Designing a minibinder against adenosylcobinamide kinase

The surface we are covering, on adenosylcobinamide kinase from Bacillota, is built from helices and loops, with hydrophobic and aromatic side chains bordered by charged ones. A 72-residue minibinder lays two helices across it. Every structure and binding effect you meet here is inferred by computation; none is observed in an experiment.

The target sequence: MNVFVSGGAKNGKSSFAQRYAFDMAKGKKLYYLATMVATDDEDELRIQRHVADRDGMGFITVEKPLNMCELFEEPYSLDRDGVFLLDSVTAQLANAMFGIGDFDEHAAEKVSNDLSKFAELSGNVVFVSDYIYSESRIFDDFTESYRRGLALIDRALAHKCELVCEVICGNVIARKGSL

The starting binder: SELSPETKAKLLEAAETYEEFIYILTNVIKQILKSGRDGPISRKKIAIILRMMKDSEKDYEQTAEEILEAAQ

This is the structural model for those sequences.
């Protein structure tokens, strides 16, 4: 089952997603797909705190900022029967937009296609996305490109996933499927 | 005069969402700087990111004001 979870940060969204992924695994391999890149000691400490939060749940951490479909190919060769937690789509879009070369105005389409295919290849992915920028406001063109790009990815994943949840101030609401 | 638990939770969620996004964008700046490429393309990307951070700060400030106004 593919699951999409959206909401604000540190409102119980990640805890819910982690618990749901753990329960889905039922002893199969359980992967945490880390989309942040460790660049200095502060980043390492932040990663270590996230590992401690997952302590005892058996998550295998895999650092993969982009191109999740590659995880089933050499050299990664991850178990396709495992359960995957991707937290967050928000970071992945930023990595795609500002990666190699100039600002990539097509980054969202590329991420959407990769993640949709990853969901098809696995069938057991929990995607986490953050609400970034209010929908009621209009900002600079580049900010709007990011907002619309994230909305494009969120809609594609909500369509692809059998369970779609929204977390608002600690409350989990099923928008598609059943908890 | 005290803020309700619900209002406090909304303010904290807004602040944490802003902080998380700023951290994501900061990480991207660090990746650009670590790449060792300090040309016009890298400077352009950093300028875009800094503008997005400013817009995120503005969005957070307005969201916080709306939450406090609704709590009156």
């Amino acid at each position: 089952m593919n699951v999409f979870v959206s909401g604000g940060a540190k409102n119980g969204k990640s805890s819910f997603a982690q618990r749901y992924a753990f329960d889905m695994a039922k002893g199969k391999k359980l992967y945490y797909l880390a989309t942040m890149v460790a660049t200095d000691d502060e980043d390492e400490l932040r990663i270590q705190r996230h590992v401690a939060d997952r302590d005892g749940m058996g998550f295998i951490t895999v650092e993969k900022p982009l191109n999740m479909c590659e995880l089933f190919e050499e050299p990664y060769s991850l178990d396709r029967d495992g359960v995957f937690l991707l937290d967050s789509v928000t970071a992945q879009l930023a990595n795609a937009m500002f990666g190699i070369g100039d600002f990539d105005e097509h980054a969202a389409e590329k991420v959407s296609n990769d993640l949709s295919k990853f969901a098809e290849l696995s069938g057991n992915v929990v995607f986490v996305s953050d609400y970034i920028y209010s929908e009621s406001r209009i900002f600079d063109d580049f900010t709007e490109s990011y907002r619309r790009g994230l909305a494009l990815i969120d809609r594609a994943l909500a369509h692809k996933c059998e369970l779609v949840c929204e977390v608002i101030c600690g409350n989990v609401i099923a928008r598609k499927g059943s908890l | 005069s005290e803020l309700s638990p619900e209002t406090k939770a909304k303010l904290l969620e807004a602040a944490e969402t802003y902080e998380e996004f700023i951290y994501i964008l900061t990480n991207v700046i660090k990746q650009i700087l670590k790449s060792g490429r300090d040309g016009p393309i890298s400077r352009k990307k950093i300028a875009i990111i800094l503008r997005m951070m400013k817009d995120s700060e503005k969005d957070y400030e307005q969201t916080a004001e709306e939450i406090l106004e609704a709590a009156q």

The binder's first helix runs past the target's Ala9, Met36 and Arg46, and its second past Phe98, Tyr133 and Arg137. Mutations are always in the binder, and we compare each candidate with the template, our best design so far.

Candidate 1. For M52K, predicted binding to the target is far lower. In the template, the binder's Met52 nestles among the target's Phe98, Thr143 and Tyr146. With lysine, the model cannot place the binder reliably, plausibly because a charged group is costly to bury among aromatic rings. We keep the starting design.

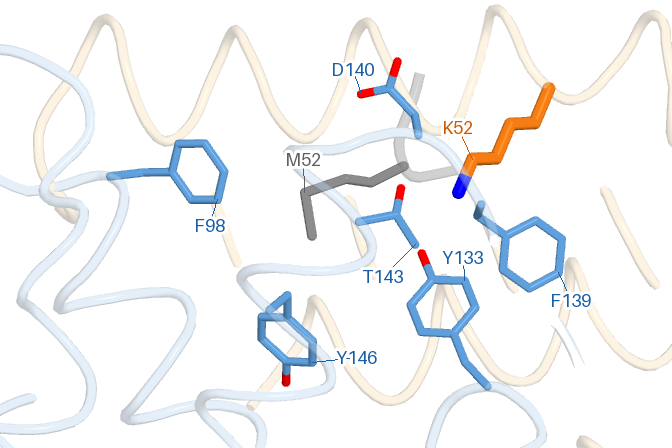
M52K, laid onto the template's pose near Phe98, Thr143 and Tyr146, with the old side chain gray, the new one orange and target residues blue. Each close-up shows one of several predicted models, with close polar atoms joined by dashes; the description keeps to bonds found in a majority of the models.

Candidate 2. I24F with I48L: probably a much worse binder, as modelled. The binder's Ile24 rests against the target's Met36, Thr90 and Ala91, and its Ile48 against Phe98, Phe103 and Phe142. Both replacements are hydrophobic, yet no dependable binding arrangement emerges. Shape may be the trouble, though we cannot say at which position.

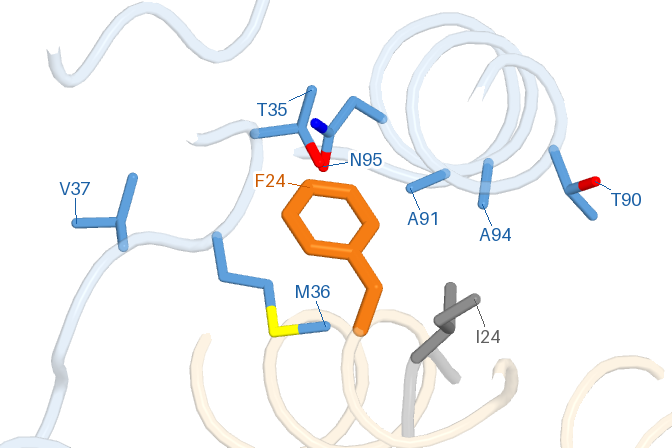
I24F beside the target's Met36, Thr90 and Ala91.

Candidate 3. Once Y23W and R51Q are made, we expect the binder to grip more tightly than the template does. Tryptophan keeps the tyrosine's contacts with the target's Met36 and Arg46, still hydrogen-bonds to Asp43, and extends to Ile47 and His50. Glutamine trades the arginine's salt bridge with the target's Asp140 for simple contact. Elsewhere, the binder's Glu19 pairs with the target's Arg46, and its Thr63 bonds to Ser134. The broader ring is an appealing explanation, but the mutations arrive together. Both go into the new template.

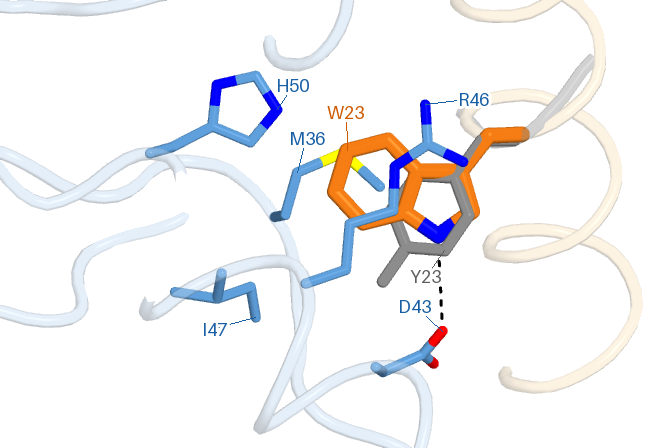
Y23W among the target's Met36, Asp43, Arg46, Ile47 and His50.

Candidate 4. For A9N, computed binding is lower. The binder's Ala9 touches the target's Cys169, whereas asparagine finds no lasting partner. Further along the helix, the binder's Glu16 loses its salt bridge to the target's Lys10. A small nonpolar group seems to seat this end of the helix better, so alanine stays.

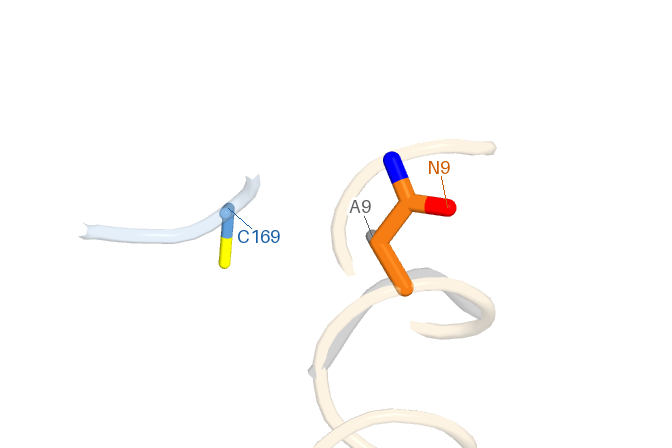
A9N next to the target's Cys169.

Candidate 5. I48T with I49E is, by prediction, a far weaker binder. Both isoleucines cover the target's Phe98, and Ile48 also reaches Phe142. After the mutations, the binder's position is uncertain. Threonine offers less hydrophobic surface and glutamate brings a charge beside an aromatic ring, so either could be responsible.

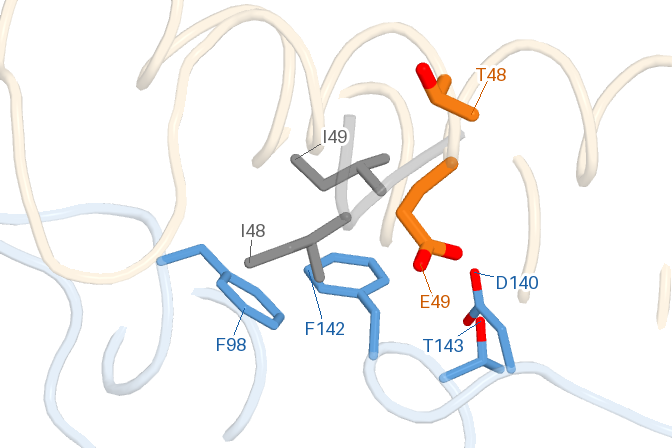
I48T and I49E near the target's Phe98 and Phe142.

Candidate 6. With I49F, the modelled grip is much looser than the template's. Phenylalanine still touches the target's Phe98, as isoleucine does. But the binder's Lys45 loses its contact with that ring, and its Asp55 loses a hydrogen bond to the backbone of the target's Asp140. Extra bulk may disturb the second helix, although these changes hardly account for so large a drop.

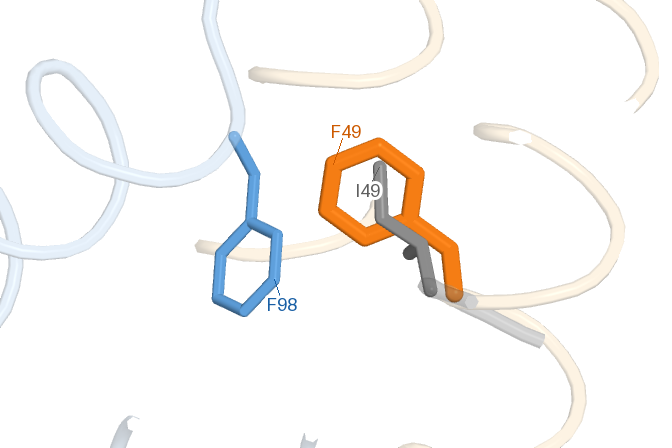
I49F against the target's Phe98.

Candidate 7. For Q31N with D55E, we predict lower binding. The shorter asparagine touches the target's Thr39, giving up glutamine's contact with Val37 and its hydrogen bond to Asn95. The longer glutamate loses aspartate's hydrogen bonds to the target's Thr143 and Asp140 backbone, and brings its negative charge close to that of Asp140. Each mutation preserves the chemistry but alters the reach, and either may contribute.

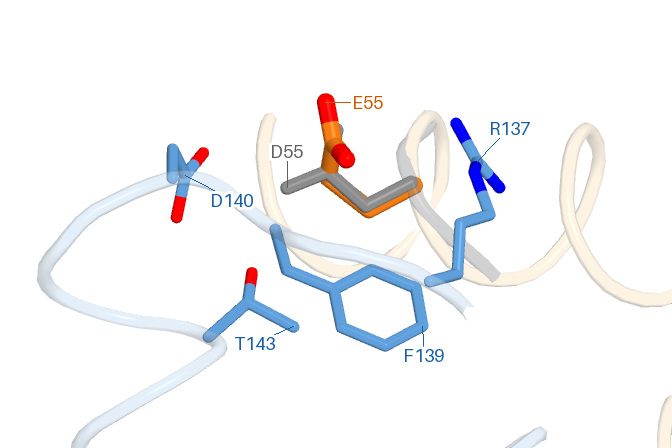
D55E near the target's Phe139, Asp140 and Thr143.

Candidate 8. N27Y with M52D: in the model, probably a far poorer binder. The binder's Asn27 lies against the target's Met36 and hydrogen-bonds to Asp43 and the Val37 backbone, a geometry that tyrosine is unlikely to copy. Aspartate puts a charge into the aromatic pocket that Met52 fills. No trustworthy complex comes back, and we cannot divide the blame.

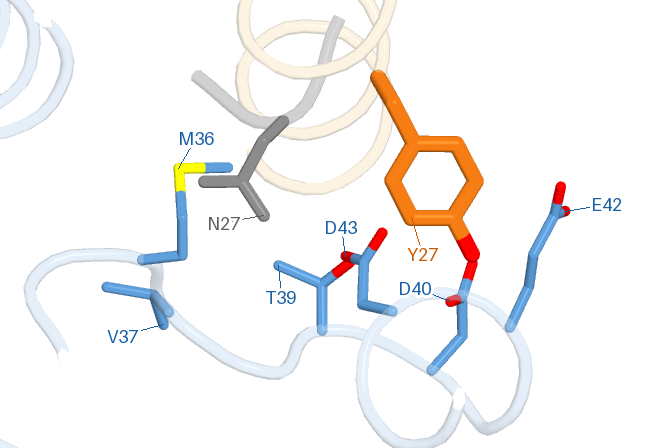
N27Y, laid onto the template's pose near the target's Met36, Val37 and Asp43.

Candidate 9. Once K34Y is made, the predicted hold on the target is far weaker. In this template, the binder's Lys34 touches the target's Thr39 and hydrogen-bonds to its backbone. With tyrosine, the model no longer settles on a placement. A flexible, positive side chain may suit this acidic stretch, but such a modest contact does not explain the size of the effect.

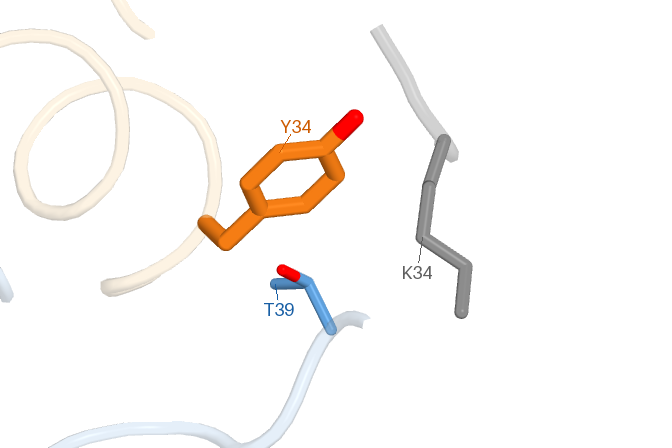
K34Y, laid onto the template's pose beside the target's Thr39.

Candidate 10. For K45R, computed binding is much lower. The binder's Lys45 leans on the target's Phe98 and donates hydrogen bonds to the backbone of Phe98, Gly99 and Gly101. Arginine keeps the bonds to Phe98 and Gly101, but loses Gly99 and shifts its packing from Phe98 to Gly101. The charge is unchanged, so lysine's compact tip probably fits this loop better than arginine's broad, flat one.

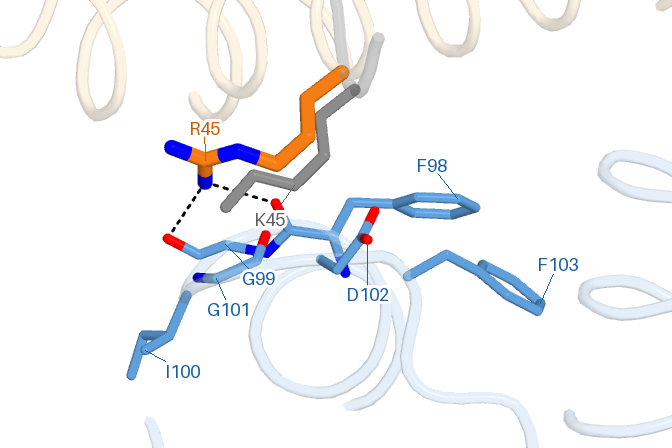
K45R at the target's Phe98, Gly99 and Gly101.

Candidate 11. I24L with I49W is predicted to make a much worse binder. Isoleucine 24 sits on the target's Met36, Thr90 and Ala91, and isoleucine 49 on Phe98; the mutant has no reliable docking position. Tryptophan may repeat the crowding we suspect with I49F, which leaves the effect of leucine unresolved.

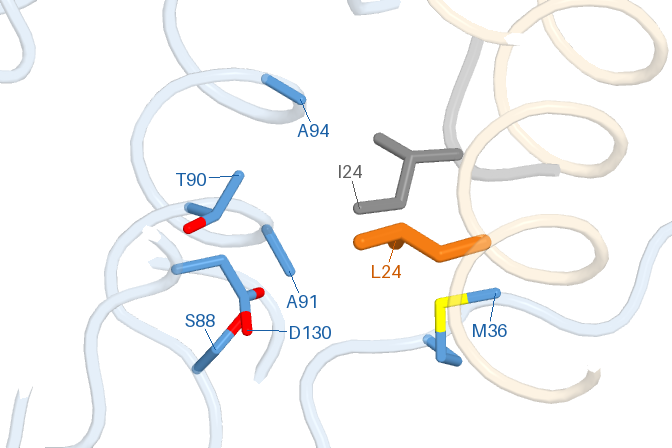
I24L beside the target's Met36, Thr90 and Ala91.

Candidate 12. With N27L, we expect a far looser grip than the template's. Leucine is close to asparagine in size, but its side chain cannot hydrogen-bond to the target's Asp43 or Val37 backbone, and the model loses confidence in where the binder sits. This time position 27 changes alone, which suggests that its small amide matters.

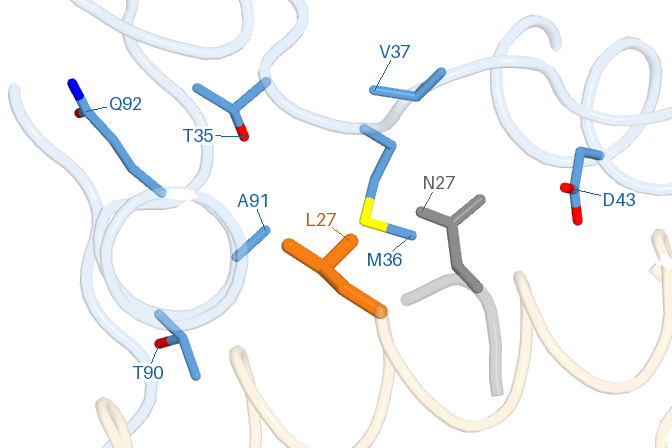
N27L, laid onto the template's pose near the target's Met36, Val37 and Asp43.

Candidate 13. For F21L with T63A, modelled binding is far lower. The binder's Phe21 spans the target's Thr90, Ile132 and Tyr146, while leucine reaches only Tyr146. Alanine drops threonine's hydrogen bond to the target's Ser134 and gains nothing. An underfilled pocket at position 21 is a reasonable suspect, though the pairing prevents a firm assignment.

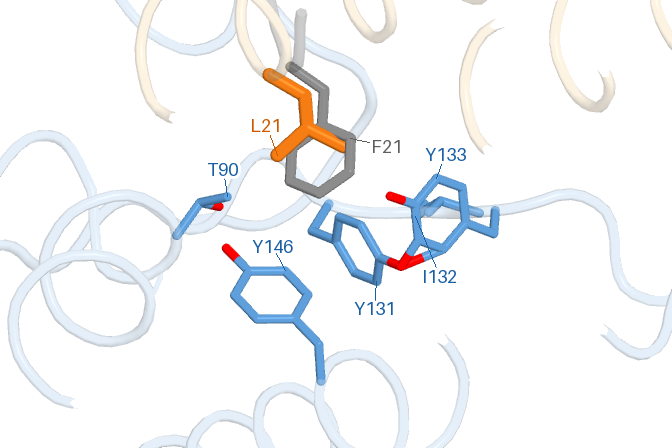
F21L among the target's Thr90, Ile132 and Tyr146.

Candidate 14. V28Q: probably a better binder, as modelled. Glutamine keeps valine's contacts with the target's Ala94 and Phe98 and adds a hydrogen bond to Asn95. Its carbon stem can cover nonpolar surface while its amide reaches a polar partner, which may explain the gain. That gain comes even though the binder's Gln31 gives up its own bond to Asn95, and its Thr63 lets go of the target's Ser134. This becomes the template, carrying Y23W, R51Q and V28Q.

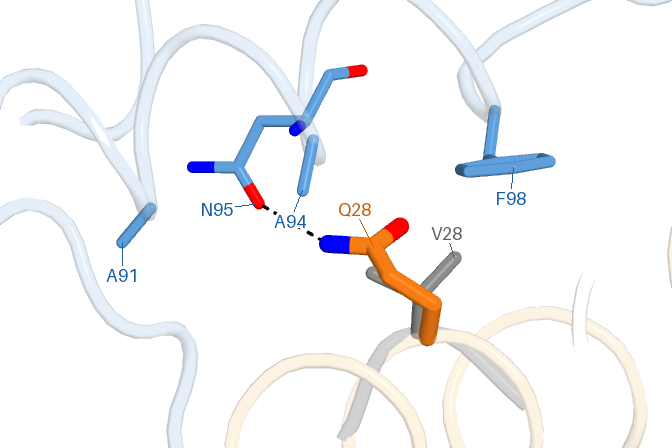
V28Q near the target's Ala94, Asn95 and Phe98.

Candidate 15. Once D38N is made, the binder should, by prediction, grip about as tightly as the template does. Position 38 lies in the binder's connecting loop, and neither aspartate nor asparagine makes lasting contact with the target. Removing this charge seems to matter little, and we keep aspartate.

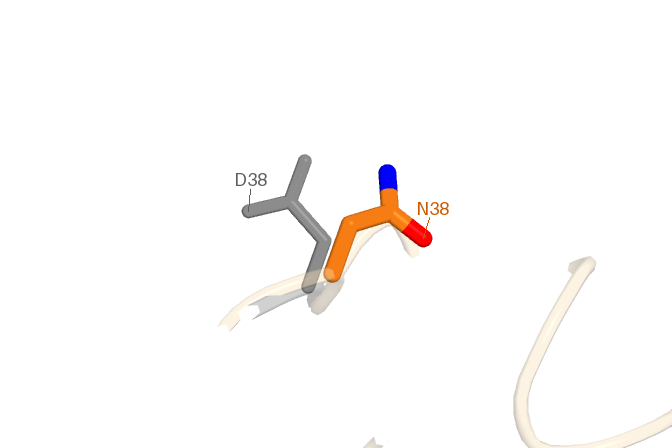
D38N, with no target residue close enough to be drawn.

Candidate 16. For F21W with D59E, predicted binding is about steady. Tryptophan keeps phenylalanine's contacts with the target's Thr90, Ile132, Tyr133 and Tyr146, and adds a hydrogen bond to Tyr133. Glutamate gives up aspartate's salt bridge to the target's Arg137 and its contact with Phe139, bonding instead along the backbone from Tyr133 to Glu135. Gains and losses may cancel, or both mutations may be neutral. We adopt neither.

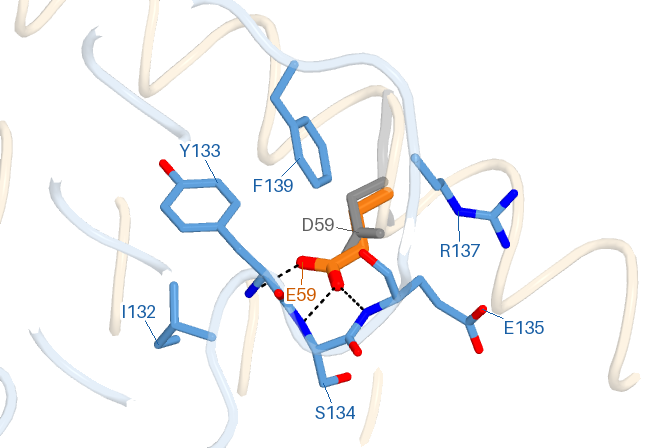
D59E near the target's Tyr133, Ser134, Glu135 and Arg137.

Candidate 17. I41P is probably a neutral change in computed binding. The binder's Ile41 only grazes the target's Gly101 and Asp102, and proline settles against Asp102. The binder's Lys45 gains contact with the target's Phe103, while its Lys44 loses a salt bridge to Asp102. Proline is often tolerated at the start of a helix, as it seems to be here, but the template stands.

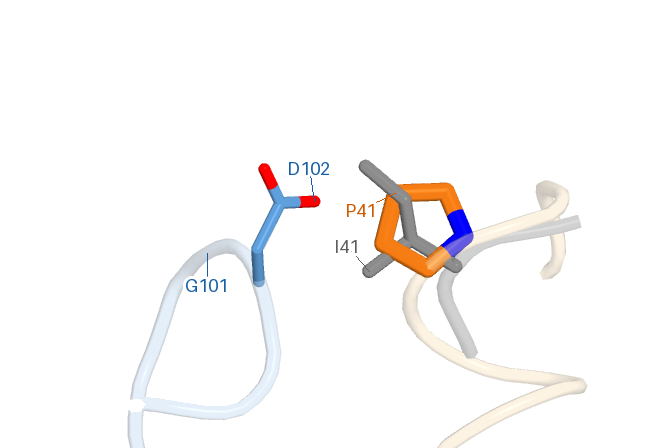
I41P beside the target's Gly101 and Asp102.

Candidate 18. Once T17S and W23Y are made, the expected grip is much looser than the template's. Serine loses threonine's hydrogen bond to the backbone of the target's Ala9 and touches Lys10 instead. Tyrosine still bonds to the target's Asp43 but no longer reaches Ile47. The binder's Glu13 also comes away from the target's Asn11. The reversal fits a preference for tryptophan at 23, but serine may account for much of the loss.

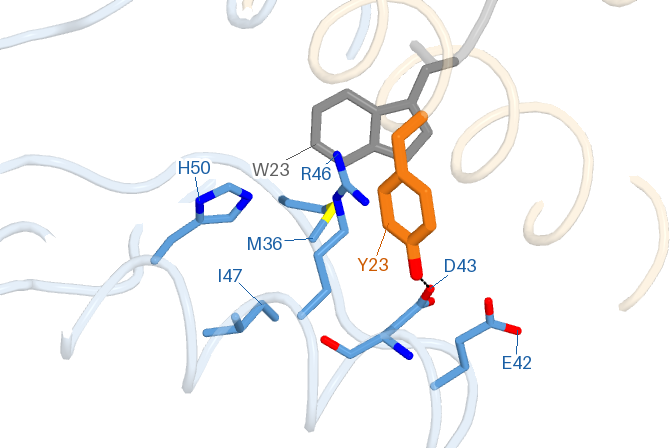
W23Y among the target's Met36, Asp43, Arg46 and Ile47.

Our best design is therefore candidate 14, with Y23W, R51Q and V28Q. Its interface is modelled with confidence, and it is predicted to bind better than the starting design.

The final binder: SELSPETKAKLLEAAETYEEFIWILTNQIKQILKSGRDGPISRKKIAIILQMMKDSEKDYEQTAEEILEAAQ

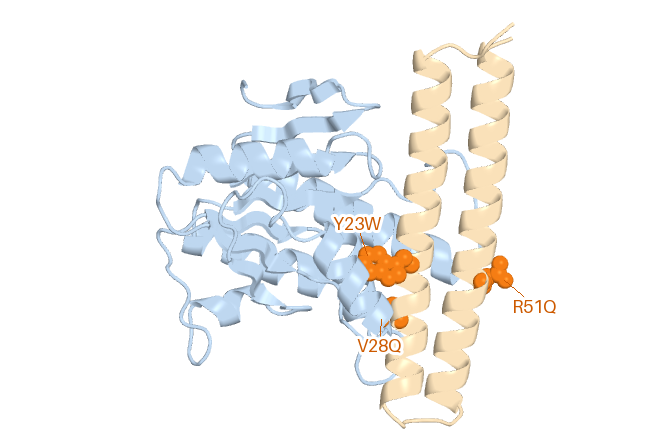
The whole final complex, with the target pale blue, the binder pale orange and the side chains that differ from the start as orange spheres.

So what does this target want? The predictions favor a closely fitted hydrophobic core. The binder's Ile48, Ile49 and Met52 gather around the target's Phe98, its Ile24 meets Met36, and an aromatic ring at 21 spans Ile132 and Tyr146. Tryptophan at 23 extends that coverage, though its support, like that for positions 21, 24 and 48, comes only from paired mutations.

Around the core, the predictions favor polar side chains of the right reach: asparagine at 27 for the target's Val37 backbone and Asp43, glutamine at 28 for Asn95, and lysines at 34 and 45 for the backbone at Thr39 and around Gly99. Small alanine suits position 9. Less certainly, they favor keeping the binder's Thr17 and Asp55, while positions 38 and 41 appear more forgiving.

They argue against charge at 52, aromatic bulk at 34 or 49, and a nonpolar side chain at 27. And on this surface, a substitution as mild as lysine to arginine at 45 can carry a large predicted cost.